Engineer: The target is the mercuric resistance operon regulatory protein from Burkholderiales, possibly just one domain of it: MTEKMTISRLASAADVNVETVRFYQRTGLIDEPARPYSGYRTYGGDDVRRIRFIKRAQRLGFTLDEIASLLKLEGSQTCAATRDLAARKLAMVEAKLKDLLAIKTALAMMVSHCDSEHPSVGCPIIQALLDD

The starting design is an 80-residue minibinder: GPETPEEAKEREIKKKELMVKLKKAIEKYKDSNPEGAKELKQLVKNLKNANTSQMAKDIIEDYQDEMGMIKDLEREAAAQ

Here is the predicted structure of the unmutated complex.
């Protein structure tokens, strides 16, 4: 409950540099707390989890705009608006999943071929993927 | 707009001044607050990479925030 961090410690905990945290703040992906009259800005465990979510989504191929849209689901206050936004985001997630499953299938075939191939034979799946 | 040569000179002066403060704080706290010293060492790295006046200003603020936390932790330890 009492995990209190500076921006520097937040960046360290999320394994990013401070400039990345500031970039996420400028783009609205995470909050920038108000500077208190005395003291300093503090962050908590929820900020670490949010940065880790953003990093994971970026690795999965989501754009920052798509990630911002996913994060806005928490802010929707009406059932109808929430449903419509969620349906659009579900379709986006389903499209990404389809692409990832295709990539998974190609990689699984490559691993299977490399496991069963003679060591001196090149991997034919990689050759096919590298050819135009 | 883009940083002027005068702003770049002022930035480097501020970076040198902050570097002295960082090194003194790291030495002061390396044994009593190793976690704080670790974060101050990260700020040294960040400062070396600061190539705009805004980045240098941000890192000065980061230093002040980290020192505030180190001092809060000292007060909490003394109150026990």

How does it sit on the target?

Analyst: All structures here are predicted, and every outcome is computed from them rather than measured. The binder mainly uses helix 3. Its Asp58 and Asp62 form salt bridges with target Arg22, Asp65 with target Arg35, Glu66 with target Arg9, and Asp72 with target Lys4. Binder Met69 lies against target Lys4, Met5, Thr6, Arg9 and Tyr40. From helix 2, Glu39 hydrogen-bonds to target Ser8 and Ser12.

Engineer: What happens with Asp58Glu + Asp62Pro + Glu66Ile in the binder?

Analyst: This mutant comes out far behind the starting design, our reference, in the prediction. It has no reliable placement on the target. Proline and isoleucine remove the charges that pair with target Arg22 and Arg9, and proline may also distort helix 3, but the three effects cannot be separated.

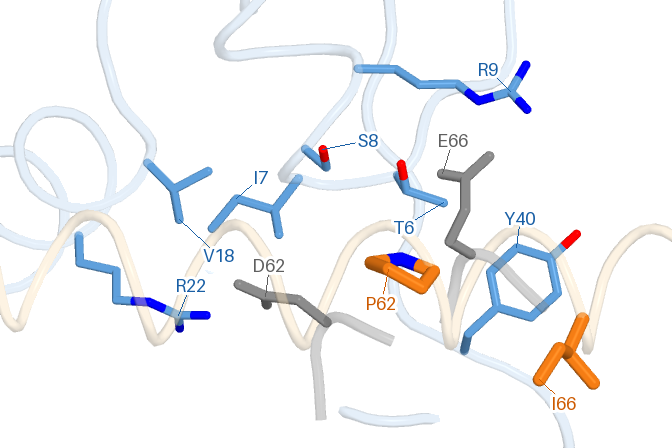
Glu66Ile and Asp62Pro are overlaid on the earlier pose near target Thr6, Arg9 and Arg22, with old side chains gray, new ones orange and target residues blue. Only one of the repeated predictions is pictured each time, with dashes for its possible hydrogen bonds; a bond that most other predictions lack is treated as absent in the text.

Engineer: And Asp65Tyr + Met69Leu?

Analyst: The pair is predicted to destabilize the complex greatly, leaving its arrangement uncertain. Tyrosine cannot replace the salt bridge from Asp65 to target Arg35, and branched leucine may fit poorly where flexible methionine lies along target Lys4 to Thr6. Either loss could be responsible.

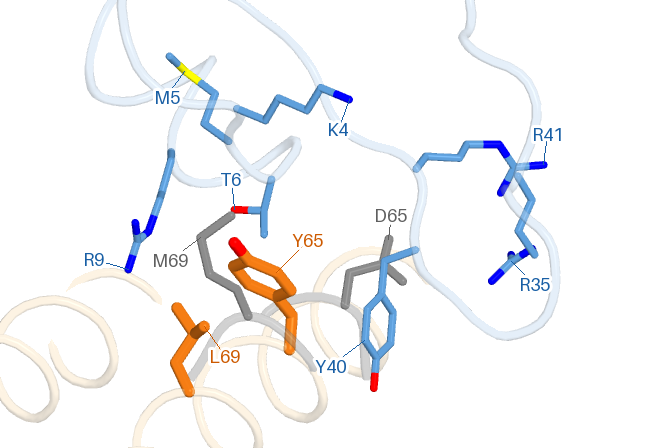
Asp65Tyr and Met69Leu are shown with target Lys4, Thr6, Arg35 and Tyr40.

Engineer: What about Glu61Asn?

Analyst: It is inferior by the score. Glu61, on helix 3, only grazes target Arg35 and Arg41, yet the mutant has no dependable pose. Such light contact explains little, though losing a negative charge near two arginines may matter.

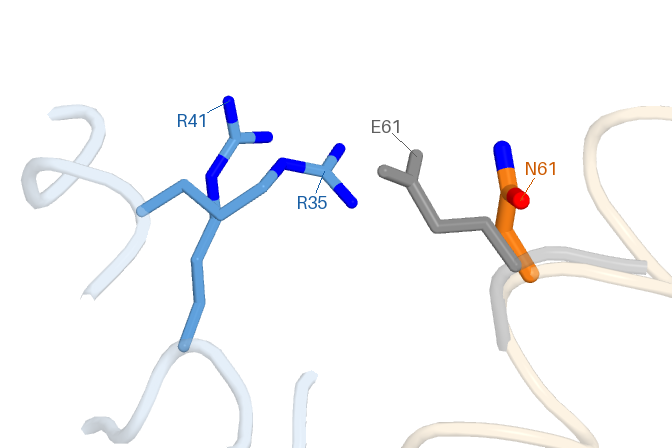
Glu61Asn is shown beside target Arg35 and Arg41.

Engineer: How does Leu73Glu fare?

Analyst: It is predicted to stabilize the complex and becomes the reference. Leucine at this helix 3 position hardly reaches target Arg9, whereas glutamate forms a salt bridge with it. Binder Glu39 also gains packing against target Ser8. The new charge pair is the likeliest reason for the gain.

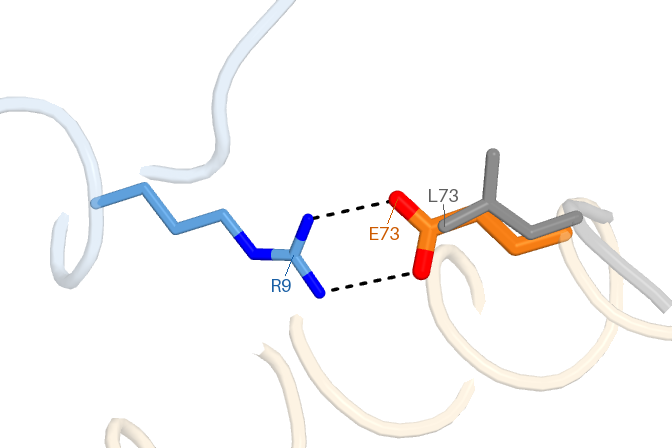
Leu73Glu is shown with target Arg9.

Engineer: From there, what does Glu35Met + Asp62Pro + Glu73Arg do?

Analyst: The mutant is expected to be a much weaker binder. In the reference, binder Glu35 and Glu73 both pair with target Arg9, and Asp62 with target Arg22. All three acids disappear, and no clear pose emerges. Repulsion between arginines and a proline within the helix could add to the cost.

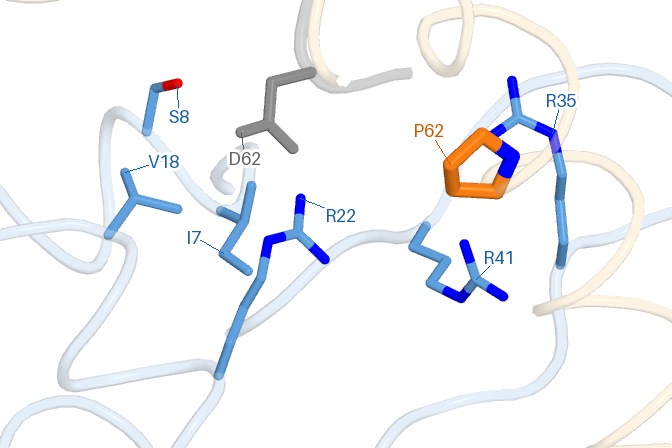
Asp62Pro is overlaid on the earlier pose near target Ile7 and Arg22.

Engineer: And Glu35Lys + Leu43Ile?

Analyst: This pair comes out ahead in the prediction, and both mutations join the reference. On helix 2, position 35 trades its salt bridge with target Arg9 for one with target Glu3, while still resting against Arg9. Position 43 only brushes target Ser8 with either side chain. Binder Glu61 also gains a salt bridge to target Arg35. The new pairings may help, but neither mutation can take the credit alone.

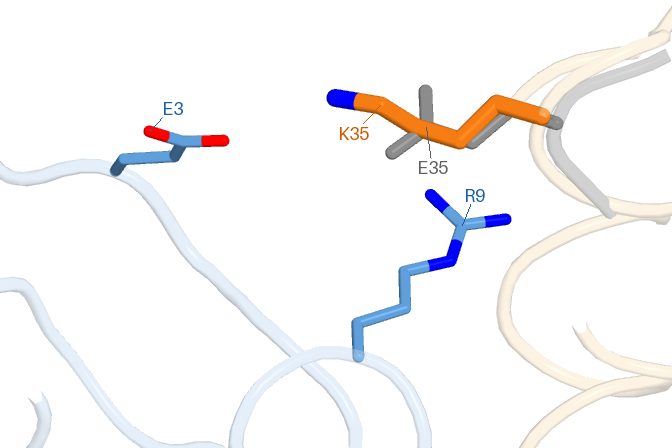
Glu35Lys is shown with target Glu3 and Arg9.

Engineer: What comes of Ala56Met + Asp58Gly?

Analyst: It is far inferior by the score. Position 56 has no consistent target contact before or after. Asp58 holds target Arg22 through a salt bridge, packing and a backbone hydrogen bond. In the mutant the binder shifts, Gly58 merely skims target Thr6 and Tyr40, and binder Glu61 loses its bridge to target Arg35. Glycine plausibly removes an anchor and loosens helix 3.

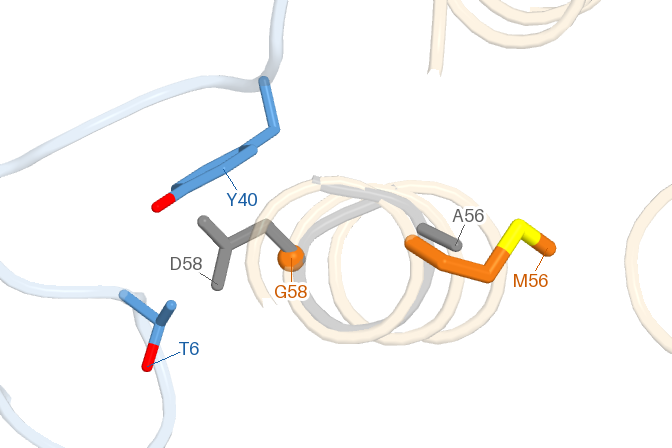
Asp58Gly and Ala56Met are shown with target Thr6 and Tyr40, with the old binder overlaid on the new pose.

Engineer: How about Asp62Trp + Gly68Val?

Analyst: These are predicted to destabilize the complex severely, and the binder cannot be placed with confidence. Tryptophan puts a bulky neutral ring where aspartate pairs with target Arg22. That seems the likelier cause, since Gly68 has only marginal contact with target Tyr40, though valine may contribute.

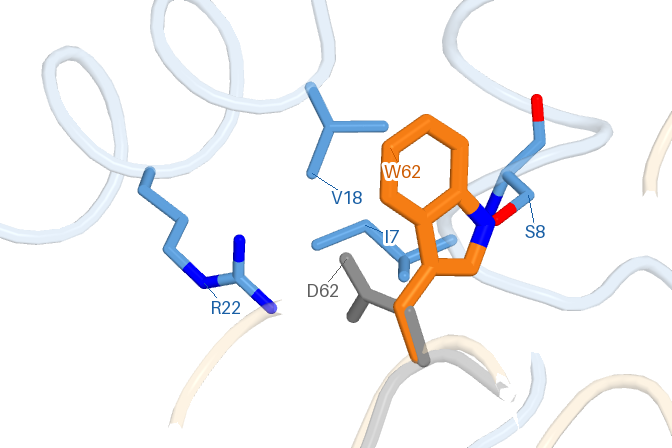
Asp62Trp is overlaid on the earlier pose near target Ile7, Ser8, Val18 and Arg22.

Engineer: And Asp58Gln + Glu66Gln?

Analyst: The prediction puts this mutant far behind, without a settled pose. Glutamine can still form hydrogen bonds, but it cannot keep the salt bridges from Asp58 to target Arg22 and from Glu66 to target Arg9. This suggests that polarity alone is insufficient at one or both positions.

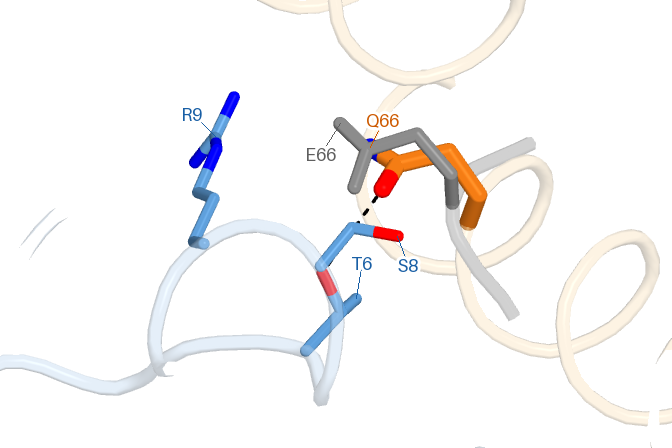
Glu66Gln is shown with target Thr6, Ser8 and Arg9.

Engineer: What does Glu6Ala + Glu39Ile + Ile59Tyr give?

Analyst: It is expected to be a stronger binder, and all three mutations enter the reference. Binder Ile39 gives up glutamate's hydrogen bond to target Ser12 and lies against target Ser8 and Arg9. On helix 3, Ile59 has no lasting contact, while the longer tyrosine reaches target Glu19, packing against it and forming a hydrogen bond. Position 6, on helix 1, stays out of the interface, and binder Asp58 loses its backbone hydrogen bond with target Arg22. The tyrosine is an appealing explanation, but its effect is not isolated.

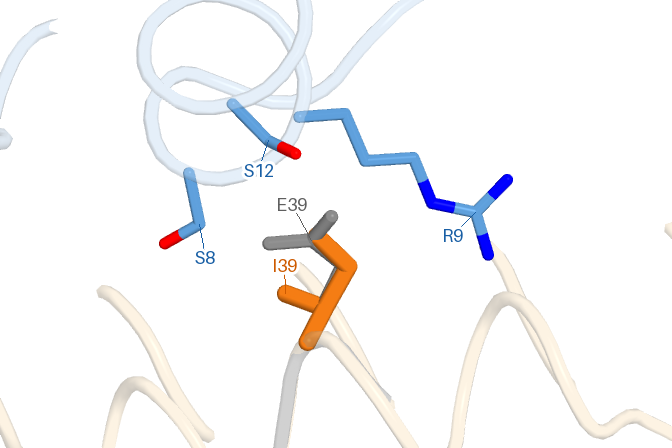
Glu39Ile is shown with target Ser8, Arg9 and Ser12.

Engineer: What about Ile39Thr + Asp58Glu + Gly68Met?

Analyst: It is about level by the score, so the reference stays. Threonine keeps the packing against target Ser8 and Arg9. Glu58, like aspartate, pairs with target Arg22 while sitting near the like charge of target Glu19. Met68 adds contact with target Gly39 and Tyr40, without a net gain for the mutant. Either acid seems acceptable at 58, unless opposing effects cancel.

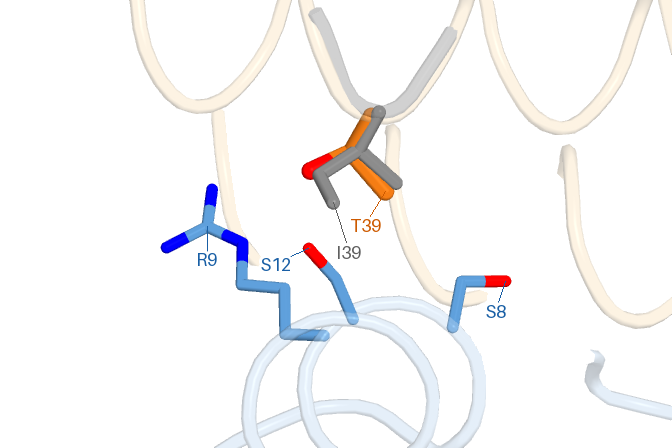
Ile39Thr is shown with target Ser8, Arg9 and Ser12.

Engineer: And Tyr59Arg + Glu66Tyr + Gly68Trp?

Analyst: Much weaker binding is expected, and no trustworthy pose is found. The mutant replaces the tyrosine that bonds to target Glu19, removes the acid that engages target Thr6 and Arg9, and adds a large ring near target Tyr40. Arginine could in principle pair with Glu19, but nothing here shows that it does.

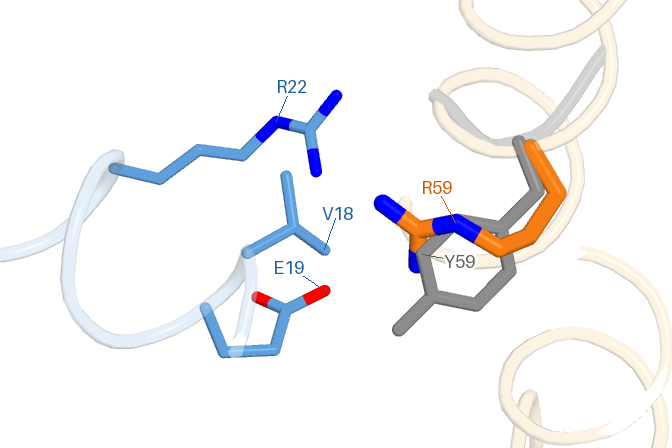
Tyr59Arg is overlaid on the earlier pose near target Val18, Glu19 and Arg22.

Engineer: What happens with the reversal Lys35Glu?

Analyst: It comes out roughly even in the prediction, and the reference keeps lysine. The salt bridge to target Glu3 goes, and glutamate makes only faint contact with target Arg9. That bridge therefore looks dispensable in this background, which cautions against crediting lysine for the earlier gain.

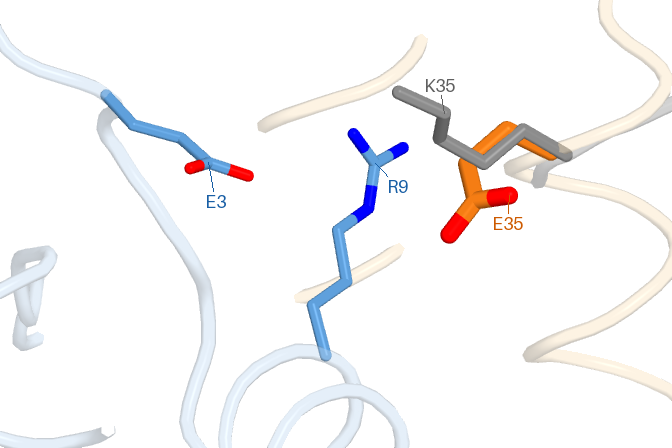
Lys35Glu is shown with target Glu3 and Arg9.

Engineer: How does Ile39Asp + Glu66Gln + Gly68Lys fare?

Analyst: By the score it is greatly inferior. Gln66 keeps the hydrogen bond to target Thr6 but loses the salt bridge to target Arg9, which now pairs with binder Asp39. Lys68 contacts target Tyr40 and the backbone of target Gly39, but brings a positive charge close to target Arg35. Binder Met69 loses contact with target Arg9, and Tyr59 shifts its packing from target Glu19 to Val18 as binder Met55 meets Glu19. The new contacts apparently cannot offset the neutral residue at 66, the repulsion at 68 or the lost packing.

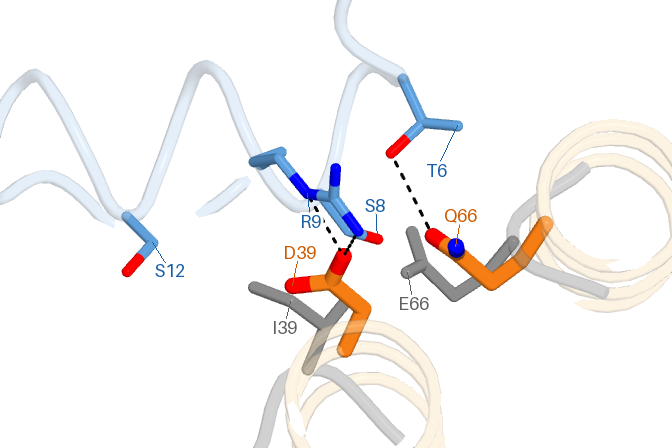
Ile39Asp and Glu66Gln are shown with target Thr6, Ser8, Arg9 and Ser12.

Engineer: And Asp62Ser + Asp65Val?

Analyst: A large destabilization of the complex is predicted, with no well-defined pose. Neither new side chain can form the salt bridges that the aspartates make with target Arg22 and Arg35. Losing these neighbouring charges on one face of helix 3 is the probable cause.

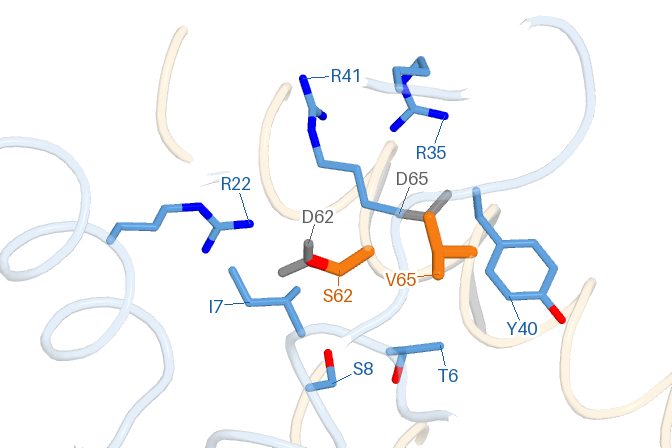
Asp65Val and Asp62Ser are overlaid on the earlier pose near target Arg22, Arg35 and Tyr40.

Engineer: What does Glu66Val do?

Analyst: It falls far behind in the prediction. Glu66 hydrogen-bonds to target Thr6 and both packs and pairs with target Arg9. Short, nonpolar valine can make neither polar interaction, and the binder's placement becomes uncertain. As a single mutation, it shows that a change at 66 is enough to undo the modelled interface.

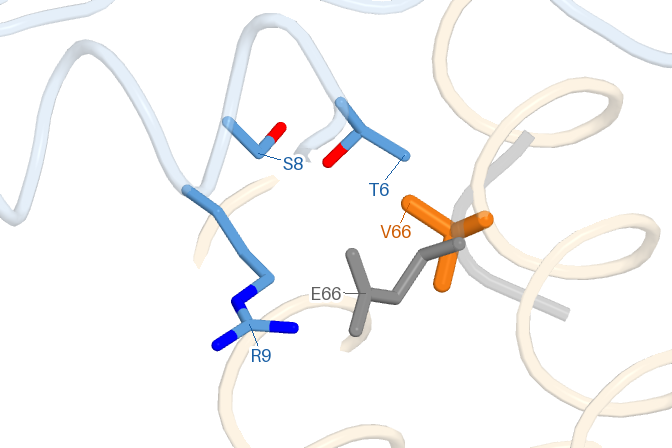
Glu66Val is shown with target Thr6, Ser8 and Arg9.

Engineer: What about Lys35Glu + Glu66Ala + Glu73Asp?

Analyst: This is expected to be a far weaker binder, and it lacks a convincing pose. Lys35Glu alone changes little, so suspicion falls on the two acids facing target Arg9. Alanine removes the one at 66, and the shorter aspartate at 73 may not reach.

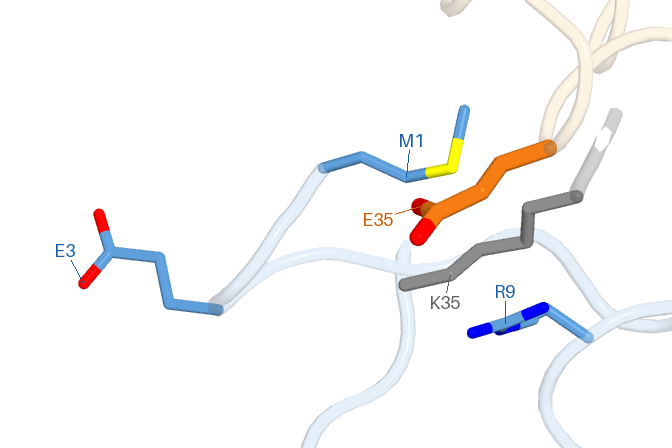
Lys35Glu is shown with target Met1, Glu3 and Arg9.

Engineer: And Glu66Pro?

Analyst: It is predicted to destabilize the complex heavily, with no secure placement. Proline cannot make glutamate's polar contacts with target Thr6 and Arg9. It may also bend helix 3, but valine's similar outcome suggests that losing those contacts is enough.

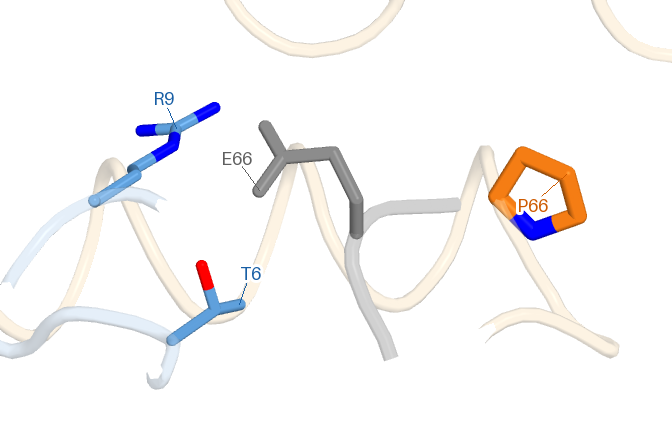
Glu66Pro is overlaid on the earlier pose near target Thr6 and Arg9.

Engineer: Which design is best overall?

Analyst: The reference carrying Glu6Ala + Glu35Lys + Glu39Ile + Leu43Ile + Ile59Tyr + Leu73Glu comes out far ahead of the start in the prediction, with a confidently modelled interface. Its sequence is: GPETPAEAKEREIKKKELMVKLKKAIEKYKDSNPKGAKILKQIVKNLKNANTSQMAKDYIEDYQDEMGMIKDEEREAAAQ

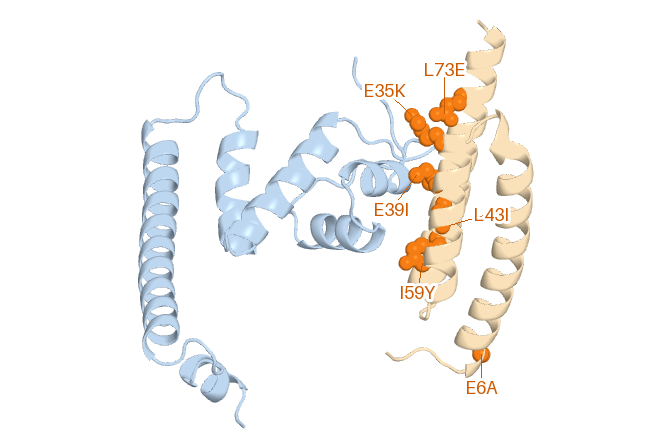
The whole final complex is shown with the target pale blue, the binder pale orange and the side chains that differ from the start as orange spheres.

Engineer: So what does this target want from a binder?

Analyst: The predictions favor an acidic face on helix 3, matched to the target's arginines. Single mutations give the clearest support to Glu66, which meets target Thr6 and Arg9, to Glu73, which also pairs with Arg9, and to Glu61, which ends up bridging target Arg35 and Arg41. Combined mutations suggest keeping Asp62 and either acid at 58 for target Arg22, and Asp65 for target Arg35.

Around those charges, the best design has Met69 nestled among target Lys4, Met5, Thr6, Arg9 and Tyr40, Asp72 bonded to target Tyr40, and Tyr59 bonded to target Glu19, although none is tested alone. Helix 2 appears more tolerant, taking lysine or glutamate at 35 and isoleucine or threonine at 39.

The predictions disfavor replacing the central acids with neutral residues, even polar ones. They also suggest avoiding proline within helix 3, glycine at 58, and positive charges at 68 or 73, close to the target's arginines.